How can a nanobody grip a helical surface where alanines, isoleucines and a proline lie among charges of both signs? That is the problem posed by this site on a DUF1330 domain-containing protein from Bradyrhizobium jicamae. All structures and binding changes here are computed, not measured.

Target: MPKGYFLSEVDVANTEAYEAYRTRVLPTVEKFGGRFLVRGGQPQAIEGGGFANRVIVIEFDSPEQVMAWYNCSEYQAIVPIRHANAITRAACLIGA

Starting nanobody: EVQLVESGGGLVQAGGSLRLSCVASGITDGLDLMAWYRQPPGNERDWVATIFGGAGYYADSVKGRFTVSRDNAKNTLYLQMNSLEPEDTATYYCWDLDRDIWGQGTLVTVSS

Structure prediction before any mutation:
């Protein structure tokens, strides 16, 4: 059974508002059995460009669990804070 | 013990307005991040609005019509609902995310 991964790239615009989001994400992830593999990551470009300053990778037991977490009430209440205070893009990945 | 109690629901005609209240009791360190959710009859609970640090965040379906606010002196969260539509019919719940406490809900019915 392949793992599922939430990949996010984040450039923070309002640090204080983003911090309110950031500190509350962890309990929502843990409730769904997820774990952070990368939380910020300080990306160093090897090839190409345009990488965000922060990269987030969260591992879950399945891709379905990634989406269950993303859509849960706890996360949906706080994700608008990220959307309003950071430039982001995100994807769900299927593990190997 | 902390409790949240919603009130202000009722029957209203389309185009009308209601103001919901959520009173928090038993708190010692104030309210922080709070949210409103609604559950239409026979449907899942949907996010409506979040309030944090004086800022309100809104679902697309209610932007421009609903306003979340709070009165810290009364430990009360408000949801002002204007230009109500039949699709707004639902039981409305307030939620204290950090304490993971929900109110019992207040029913809003919007008729033509």
């Amino acid at each position: 059974m392949p793992k599922g991964y939430f990949l996010s790239e984040v450039d923070v615009a309002n640090t204080e508002a983003y911090e309110a989001y950031r500190t509350r994400v962890l309990p929502t992830v843990e409730k769904f059995g997820g774990r952070f593999l990368v939380r910020g990551g300080q990306p160093q470009a090897i090839e190409g460009g345009g990488f965000a300053n922060r990269v987030i990778v969260i591992e879950f037991d399945s891709p379905e669990q990634v989406m269950a977490w993303y859509n849960c009430s706890e996360y949906q209440a706080i994700v608008p804070i990220r959307h309003a205070n950071a430039i982001t893009r995100a994807a769900c990945l299927i593990g190997a | 013990e902390v409790q949240l109690v919603e009130s202000g629901g009722g029957l209203v005609q389309a185009g009308g307005s209601l103001r919901l209240s959520c009173v928090a009791s038993g708190i010692t360190d104030g309210l922080d991040l709070m949210a409103w959710y609604r559950q239409p009859p026979g449907n899942e609970r949907d996010w409506v609005a979040t309030i944090f640090g004086g800022a309100g965040y809104y679902a697309d379906s209610v932007k421009g019509r609903f306003t979340v606010s709070r009165d810290n002196a009364k430990n009360t969260l408000y949801l002002q609902m204007n230009s109500l539509e039949p699709e707004d019919t639902a039981t409305y719940y307030c939620w204290d995310l950090d304490r993971d406490i929900w109110g019992q809900g207040t029913l809003v019915t919007v008729s033509s």

Numbering is sequential along each chain. The starting nanobody is the first running best, and each candidate is built on whichever design then holds that place.

## Candidate 1

Which is predicted to bind more strongly, L33F+G53K+L97F or the running best?

The running best. In CDR1, F33 keeps target R24 but trades I78 for I81. In CDR2, K53 gains a salt bridge to target E16, and in CDR3, F97 leaves target E74 for A77 and I78. Binder D32 loses its bridge to target R24, and binder W95 loses target S73 and A77, which may outweigh the gains.

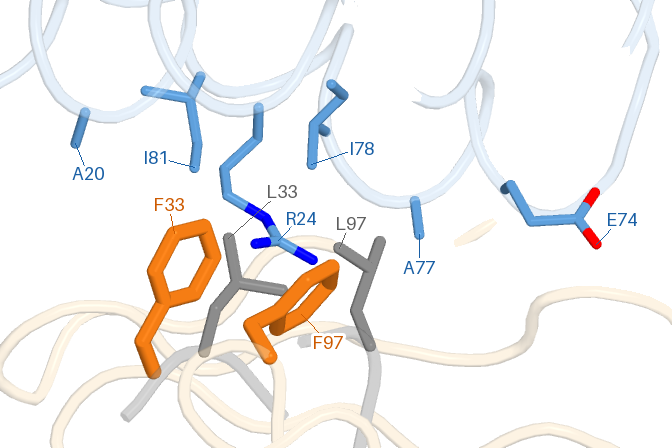
L33F+L97F, with old side chains gray and new ones orange, near target R24, E74, I78 and I81 in blue. In every panel, a dashed line is a polar contact in that particular model; the text counts only contacts that most of the models share.

## Candidate 2

If F52T+Y57A+D98S were built, would it be expected to outbind the running best?

Probably not; it falls far short, with no reliable placement. The swaps remove CDR2's rings from target A20, P80, I81 and A84, along with CDR3's salt bridge to target R24. Any of these losses could matter.

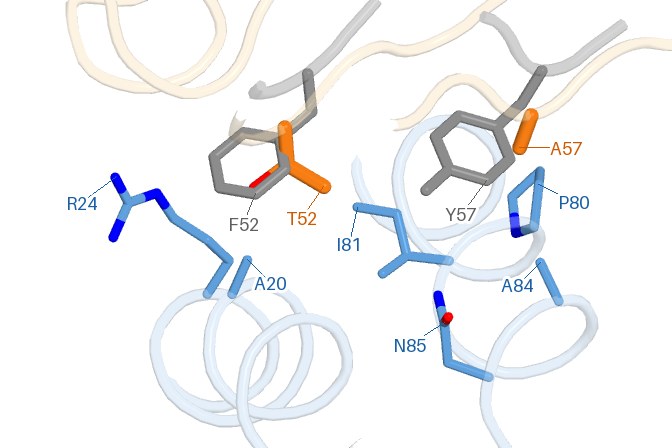
Y57A+F52T near target A20, P80, I81 and A84.

## Candidate 3

True or false: D32E+F52D+Y57T+L97P is predicted to cost binding.

True, and heavily; how it would dock is unclear. The same rings disappear, the acid facing target R24 lengthens, and proline replaces the leucine against target E74, possibly distorting CDR3.

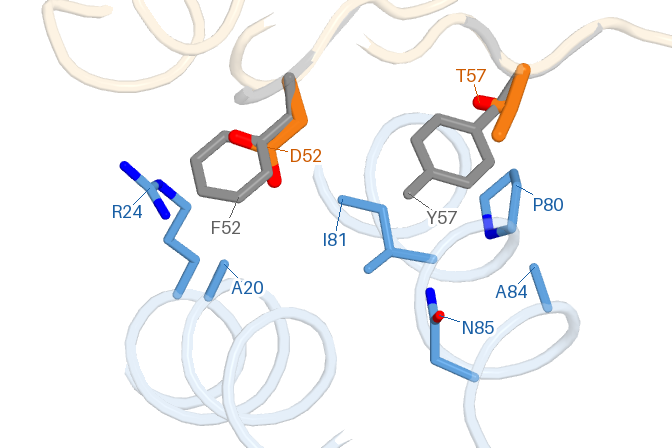
Y57T+F52D laid onto the earlier pose, near target A20, P80, I81 and A84.

## Candidate 4

Is Y57N predicted to enhance affinity, reduce it or be neutral?

It reduces predicted affinity sharply, leaving the binding mode uncertain. Binder Y57 covers target P80, I81 and A84, a nonpolar patch that a short, polar asparagine probably suits poorly.

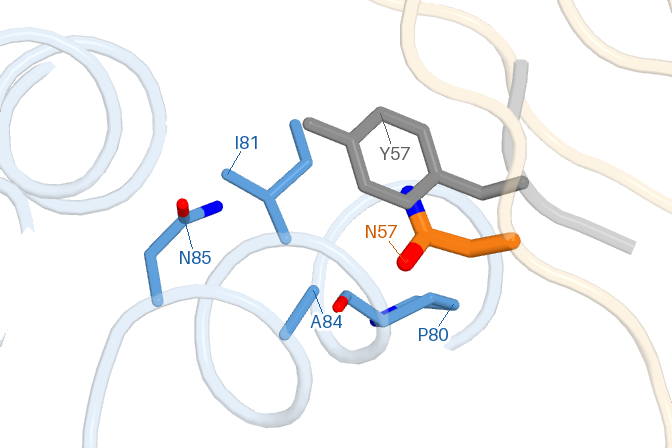
Y57N near target P80, I81, A84 and N85.

## Candidate 5

How does G53K+G54D+L97F rank against the running best in predicted binding?

It appears stronger and becomes the running best. Binder K53 pairs with target E16, while binder D54, like the glycine before it, makes no lasting contact. Where leucine touched only target E74, F97 also reaches target R24, T28 and I78. The new charge pair and broader packing plausibly outweigh binder W95's loss of target S73, though no swap is isolated.

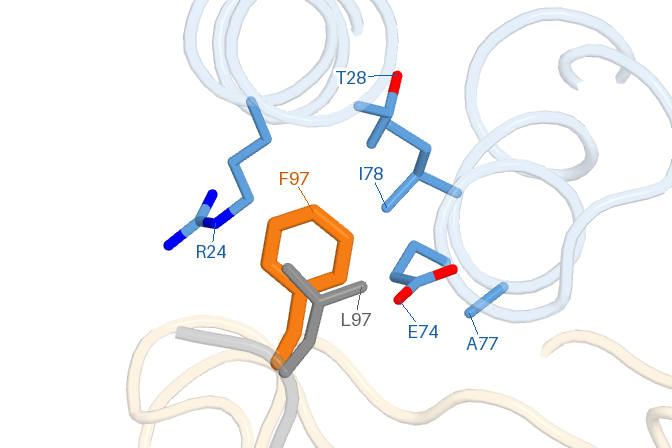
L97F near target R24, T28, E74 and I78.

## Candidate 6

Would F52S+F97S+D98L+D100Y be expected to beat the running best at binding?

Probably not; it fares far worse and cannot be placed reliably. Serines replace the rings against target A20 and I78, and binder D98's bridge to target R24 goes. Any relief from removing binder D100's like charge near target E74 seems insufficient.

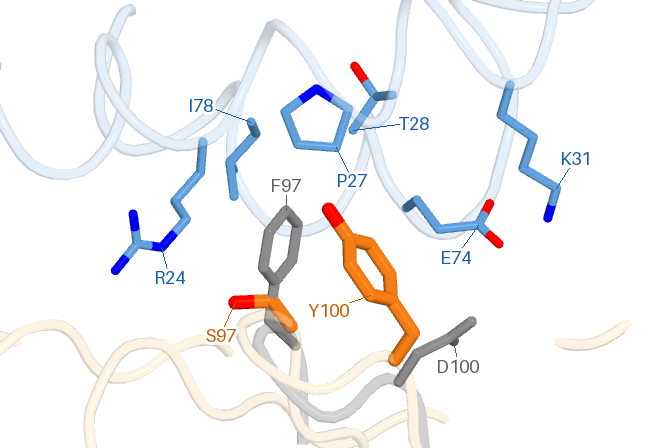
F97S+D100Y near target R24, K31, E74 and I78.

## Candidate 7

True or false: D98Y weakens modelled binding.

True, by a large margin, and no dependable complex emerges. Tyrosine cannot replace the negative charge that binder D98 offers target R24, suggesting that this salt bridge is an anchor.

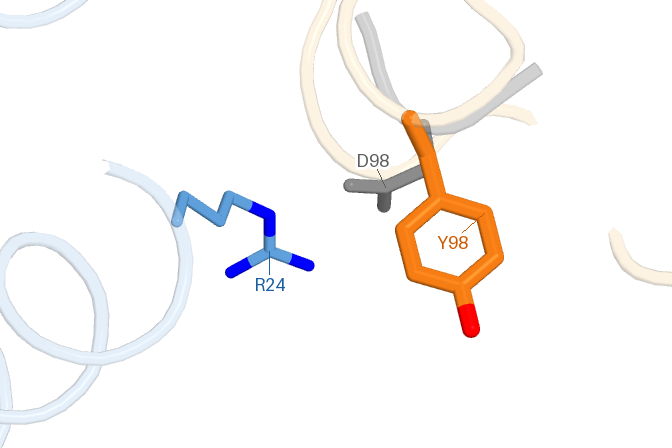
D98Y beside target R24.

## Candidate 8

Is F52Y+Y57R+F97Y+D100G affinity-enhancing, affinity-reducing or neutral in the prediction?

Strongly affinity-reducing, with the docking unresolved. Hydroxyls join the rings facing target A20 and I78, arginine brings charge to the nonpolar patch around target P80, and glycine may loosen CDR3. Their effects cannot be separated.

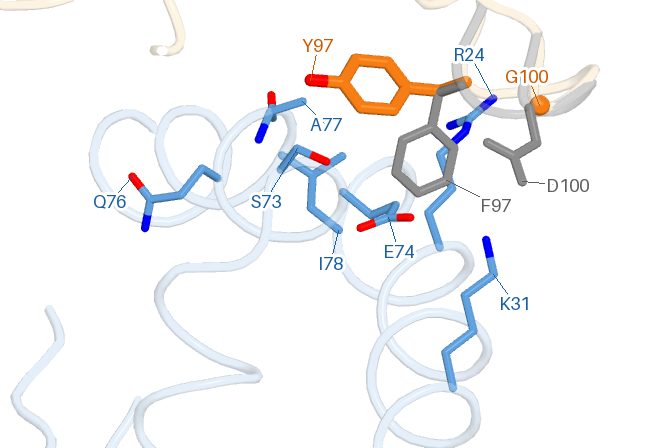
F97Y+D100G laid onto the earlier pose, near target R24, K31, E74 and I78.

## Candidate 9

Which has the stronger computed binding, F52L or the running best?

F52L, which is carried forward. Phenylalanine touched target A20, whereas leucine touches both A20 and I81. A branched side chain may fit between them better than a flat ring.

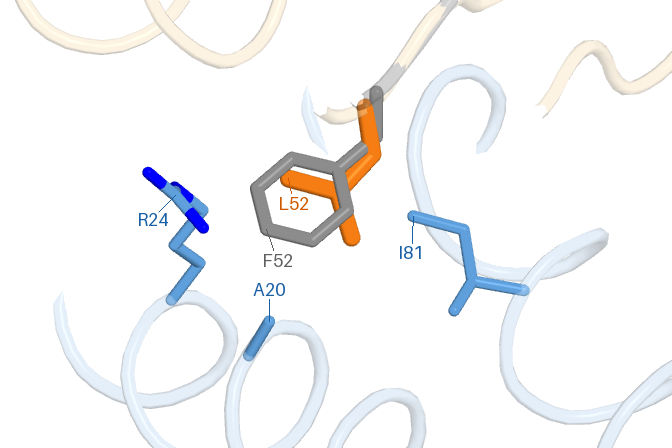
F52L near target A20, R24 and I81.

## Candidate 10

Assuming L52T+K53S+Y57W+D100M were built, would it bind better than the running best?

Probably not; it is predicted to be far weaker, with no trustworthy pose. In the running best, Y57 also hydrogen-bonds to target N85, and D100 bridges to target K31. These swaps remove that hydroxyl and the charges facing target E16 and K31, while shrinking the side chain against target A20 and I81.

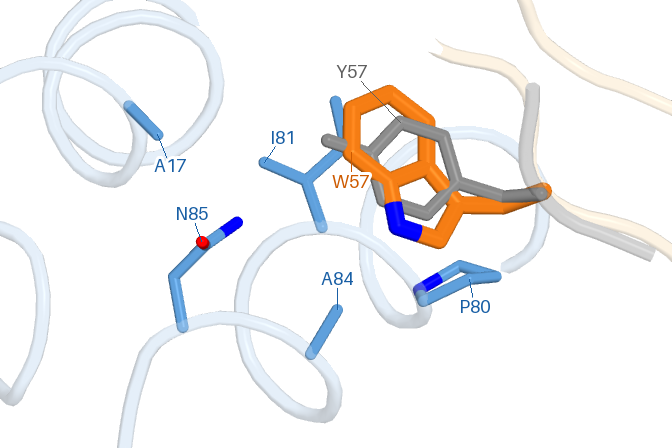
Y57W near target P80, I81, A84 and N85.

## Candidate 11

True or false: L33F is expected to cost binding.

True, and the predicted loss is large. The ring keeps leucine's contacts with target R24 and I78 and adds I81, but neighboring binder D32 loses its salt bridge to target R24. In this setting, the extra packing apparently cannot repay the disturbance.

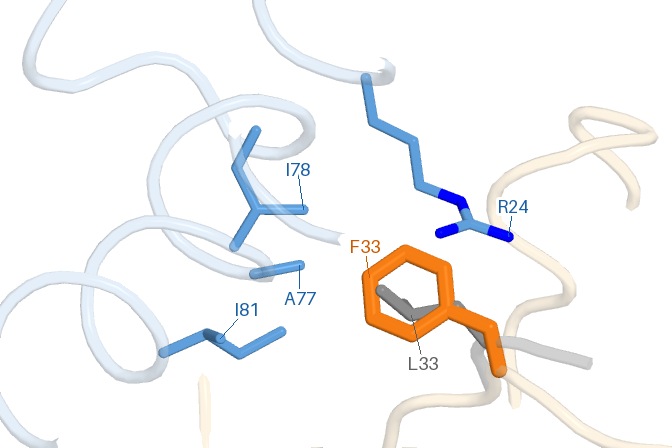
L33F near target R24, I78 and I81.

## Candidate 12

Does L52D raise predicted affinity, lower it or leave it level?

It is about level, so L52 stays. Aspartate keeps target A20 but loses I81, and binder K53 parts from target E16. The contacts do not explain why these losses are tolerated.

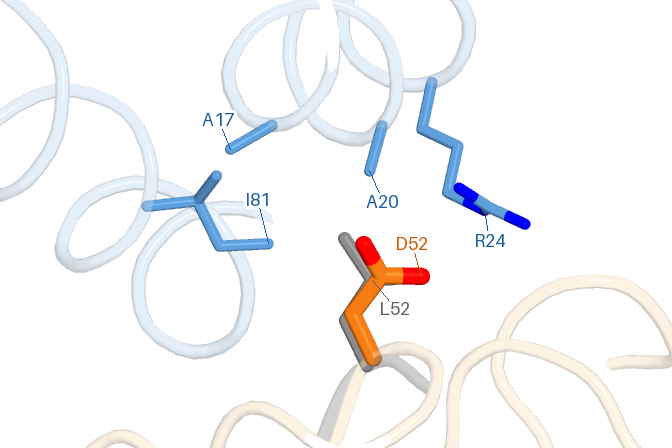
L52D near target A17, A20 and I81.

## Candidate 13

Between D100L and the running best, which is modelled as the stronger binder?

The running best. Leucine removes the like charge near target E74 but gives up the bridge to target K31 and finds no stable partner. Binder L33 also loses target I78, and binder W95 loses target E74 and A77, suggesting a less favorable seating.

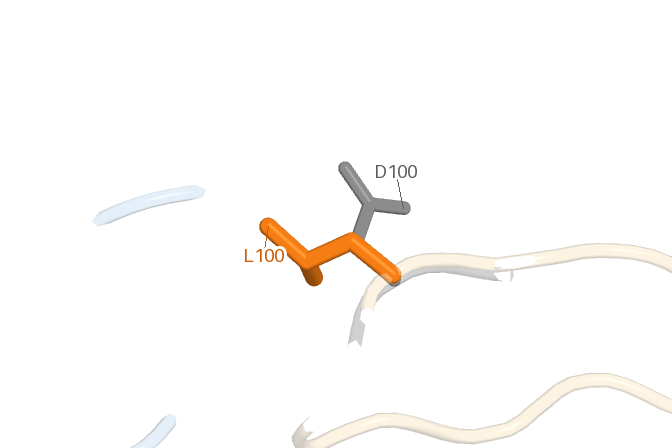
D100L, with the old binder laid onto the new pose and no target residue close enough to draw.

## Candidate 14

Would D32N+L52D+D98T+D100A be expected to outbind the running best?

Probably not; it falls far behind. Both bridges to target R24 vanish, as does the one to target K31. Binder T98 only grazes target R24, and D52 merely brushes target A17 and A20. Although binder F97 gains target A77, binder L33 and W95 lose packing. The missing charge pairs are a likely cause.

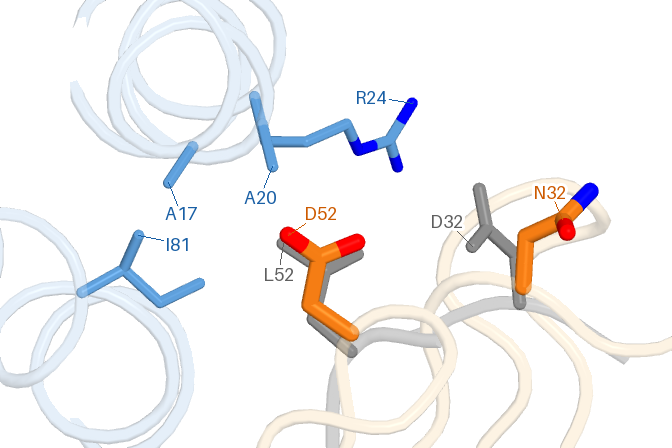
L52D+D32N near target A17, A20, R24 and I81.

## Candidate 15

True or false: D32N lowers computed binding.

True. Asparagine has nearly the shape of aspartate but no charge, and the salt bridge to target R24 dwindles to a glancing contact. The charge seems useful in this design.

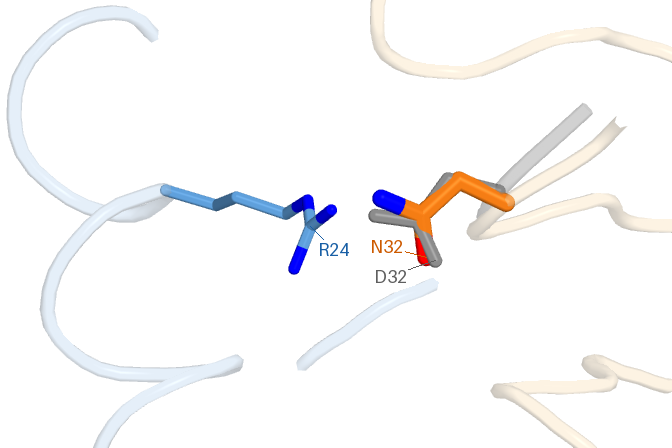
D32N beside target R24.

## Candidate 16

Is L33F+G56A+Y57F+D100L predicted to be affinity-enhancing, affinity-reducing or neutral?

Affinity-enhancing, and all four swaps enter the running best. Binder F33 keeps target R24 and trades I78 for A20 and I81. F57 gives up the hydrogen bond to target N85 but still covers P80, I81 and A84. Binder A56 and L100 make no persistent contact.

The bridges from binder D32 and D100 disappear, along with binder Y37's hydrogen bond to target S73 and binder W95's contact with target E74. In exchange, the binder's framework residues R45 and W47 gain backbone hydrogen bonds to target S73, and W47 rests against it. Since L33F and D100L each fare worse alone, the combination may work by reseating the nanobody.

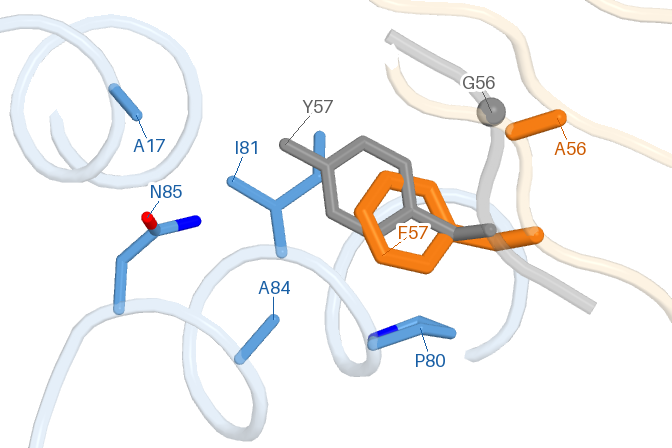
Y57F+G56A near target P80, I81, A84 and N85.

## Candidate 17

Which is predicted to bind more strongly, F33G+K53R+F57L or the running best?

The running best, by far; the variant's placement is unreliable. Arginine preserves the charge facing target E16, but both rings beside target I81 disappear, probably leaving too little nonpolar contact.

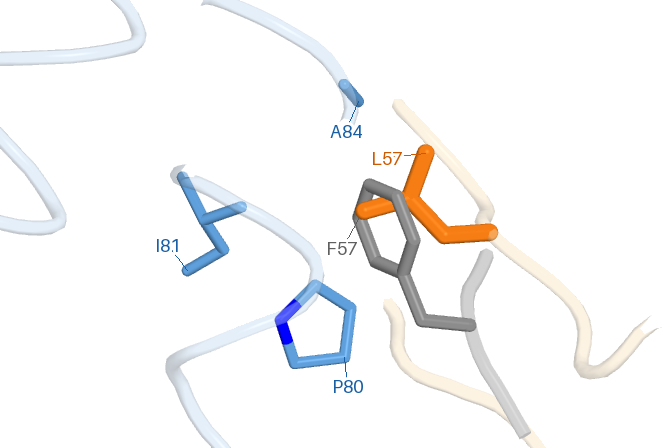
F57L near target P80, I81 and A84.

## Candidate 18

If built, would F33Y+L52K+F57Y beat the running best at binding?

Probably not; predicted binding drops steeply, with no clear docking. Both rings gain hydroxyls, and lysine replaces the leucine against target A17, A20 and I81. Binder Y57 works in earlier designs, so suspicion leans toward the other swaps, perhaps lysine's positive charge near target R24.

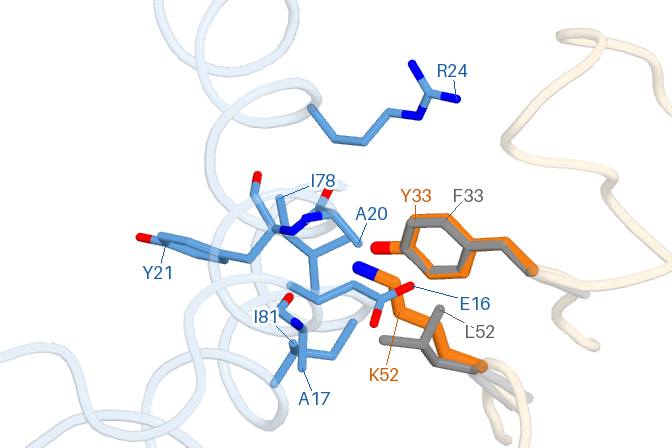
F33Y+L52K laid onto the earlier pose, near target A17, A20, R24 and I81.

## Candidate 19

True or false: F33A+L52K+F97L+D98S is predicted to cost binding.

True, severely, and the complex is left ill-defined. The swaps remove both rings and the acid that engage target R24, while lysine again replaces the leucine against target A20. Dismantling so much around the arginine plausibly explains the fall.

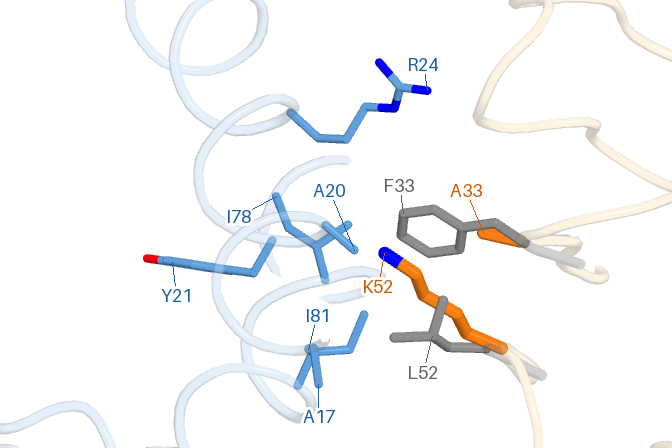
L52K+F33A laid onto the earlier pose, near target A20, R24, I78 and I81.

## What the predictions favor

Candidate 16 is the overall best, predicted to bind far better than the start. It carries L33F+F52L+G53K+G54D+G56A+Y57F+L97F+D100L.

Final nanobody: EVQLVESGGGLVQAGGSLRLSCVASGITDGLDFMAWYRQPPGNERDWVATILKDAAFYADSVKGRFTVSRDNAKNTLYLQMNSLEPEDTATYYCWDFDRLIWGQGTLVTVSS

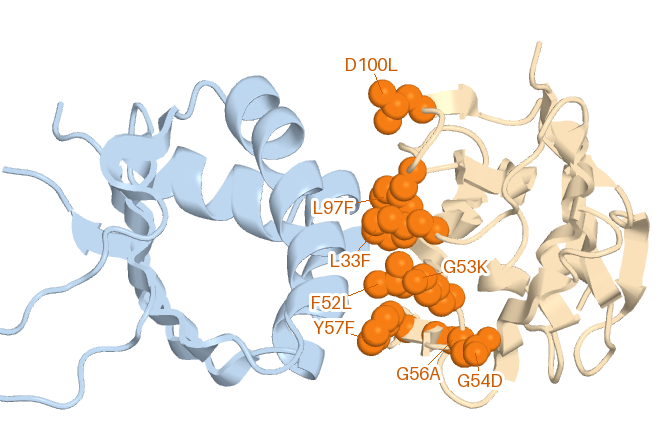
The final complex, with the target pale blue, the binder pale orange and side chains that differ from the start as orange spheres.

The predictions favor nonpolar packing flanked by complementary charges. Single swaps most clearly support binder D98 opposite target R24, and an aromatic ring at binder position 57 over target P80, I81 and A84. At binder position 52, leucine beats phenylalanine, though aspartate does about as well as leucine.

Binder F97 against target R24 and I78, and binder K53 opposite target E16, are favored as part of a group. Binder Y37, R45, W47 and T50 complete the interface along the target helix from S73 to P80. Binder F33 and L100 are favored only in combination with A56 and F57; without that combination, the predictions prefer keeping L33 and the acids D32 and D100.

They argue against removing the charge at binder position 98, putting a small polar residue at 57, or stripping several interface rings at once.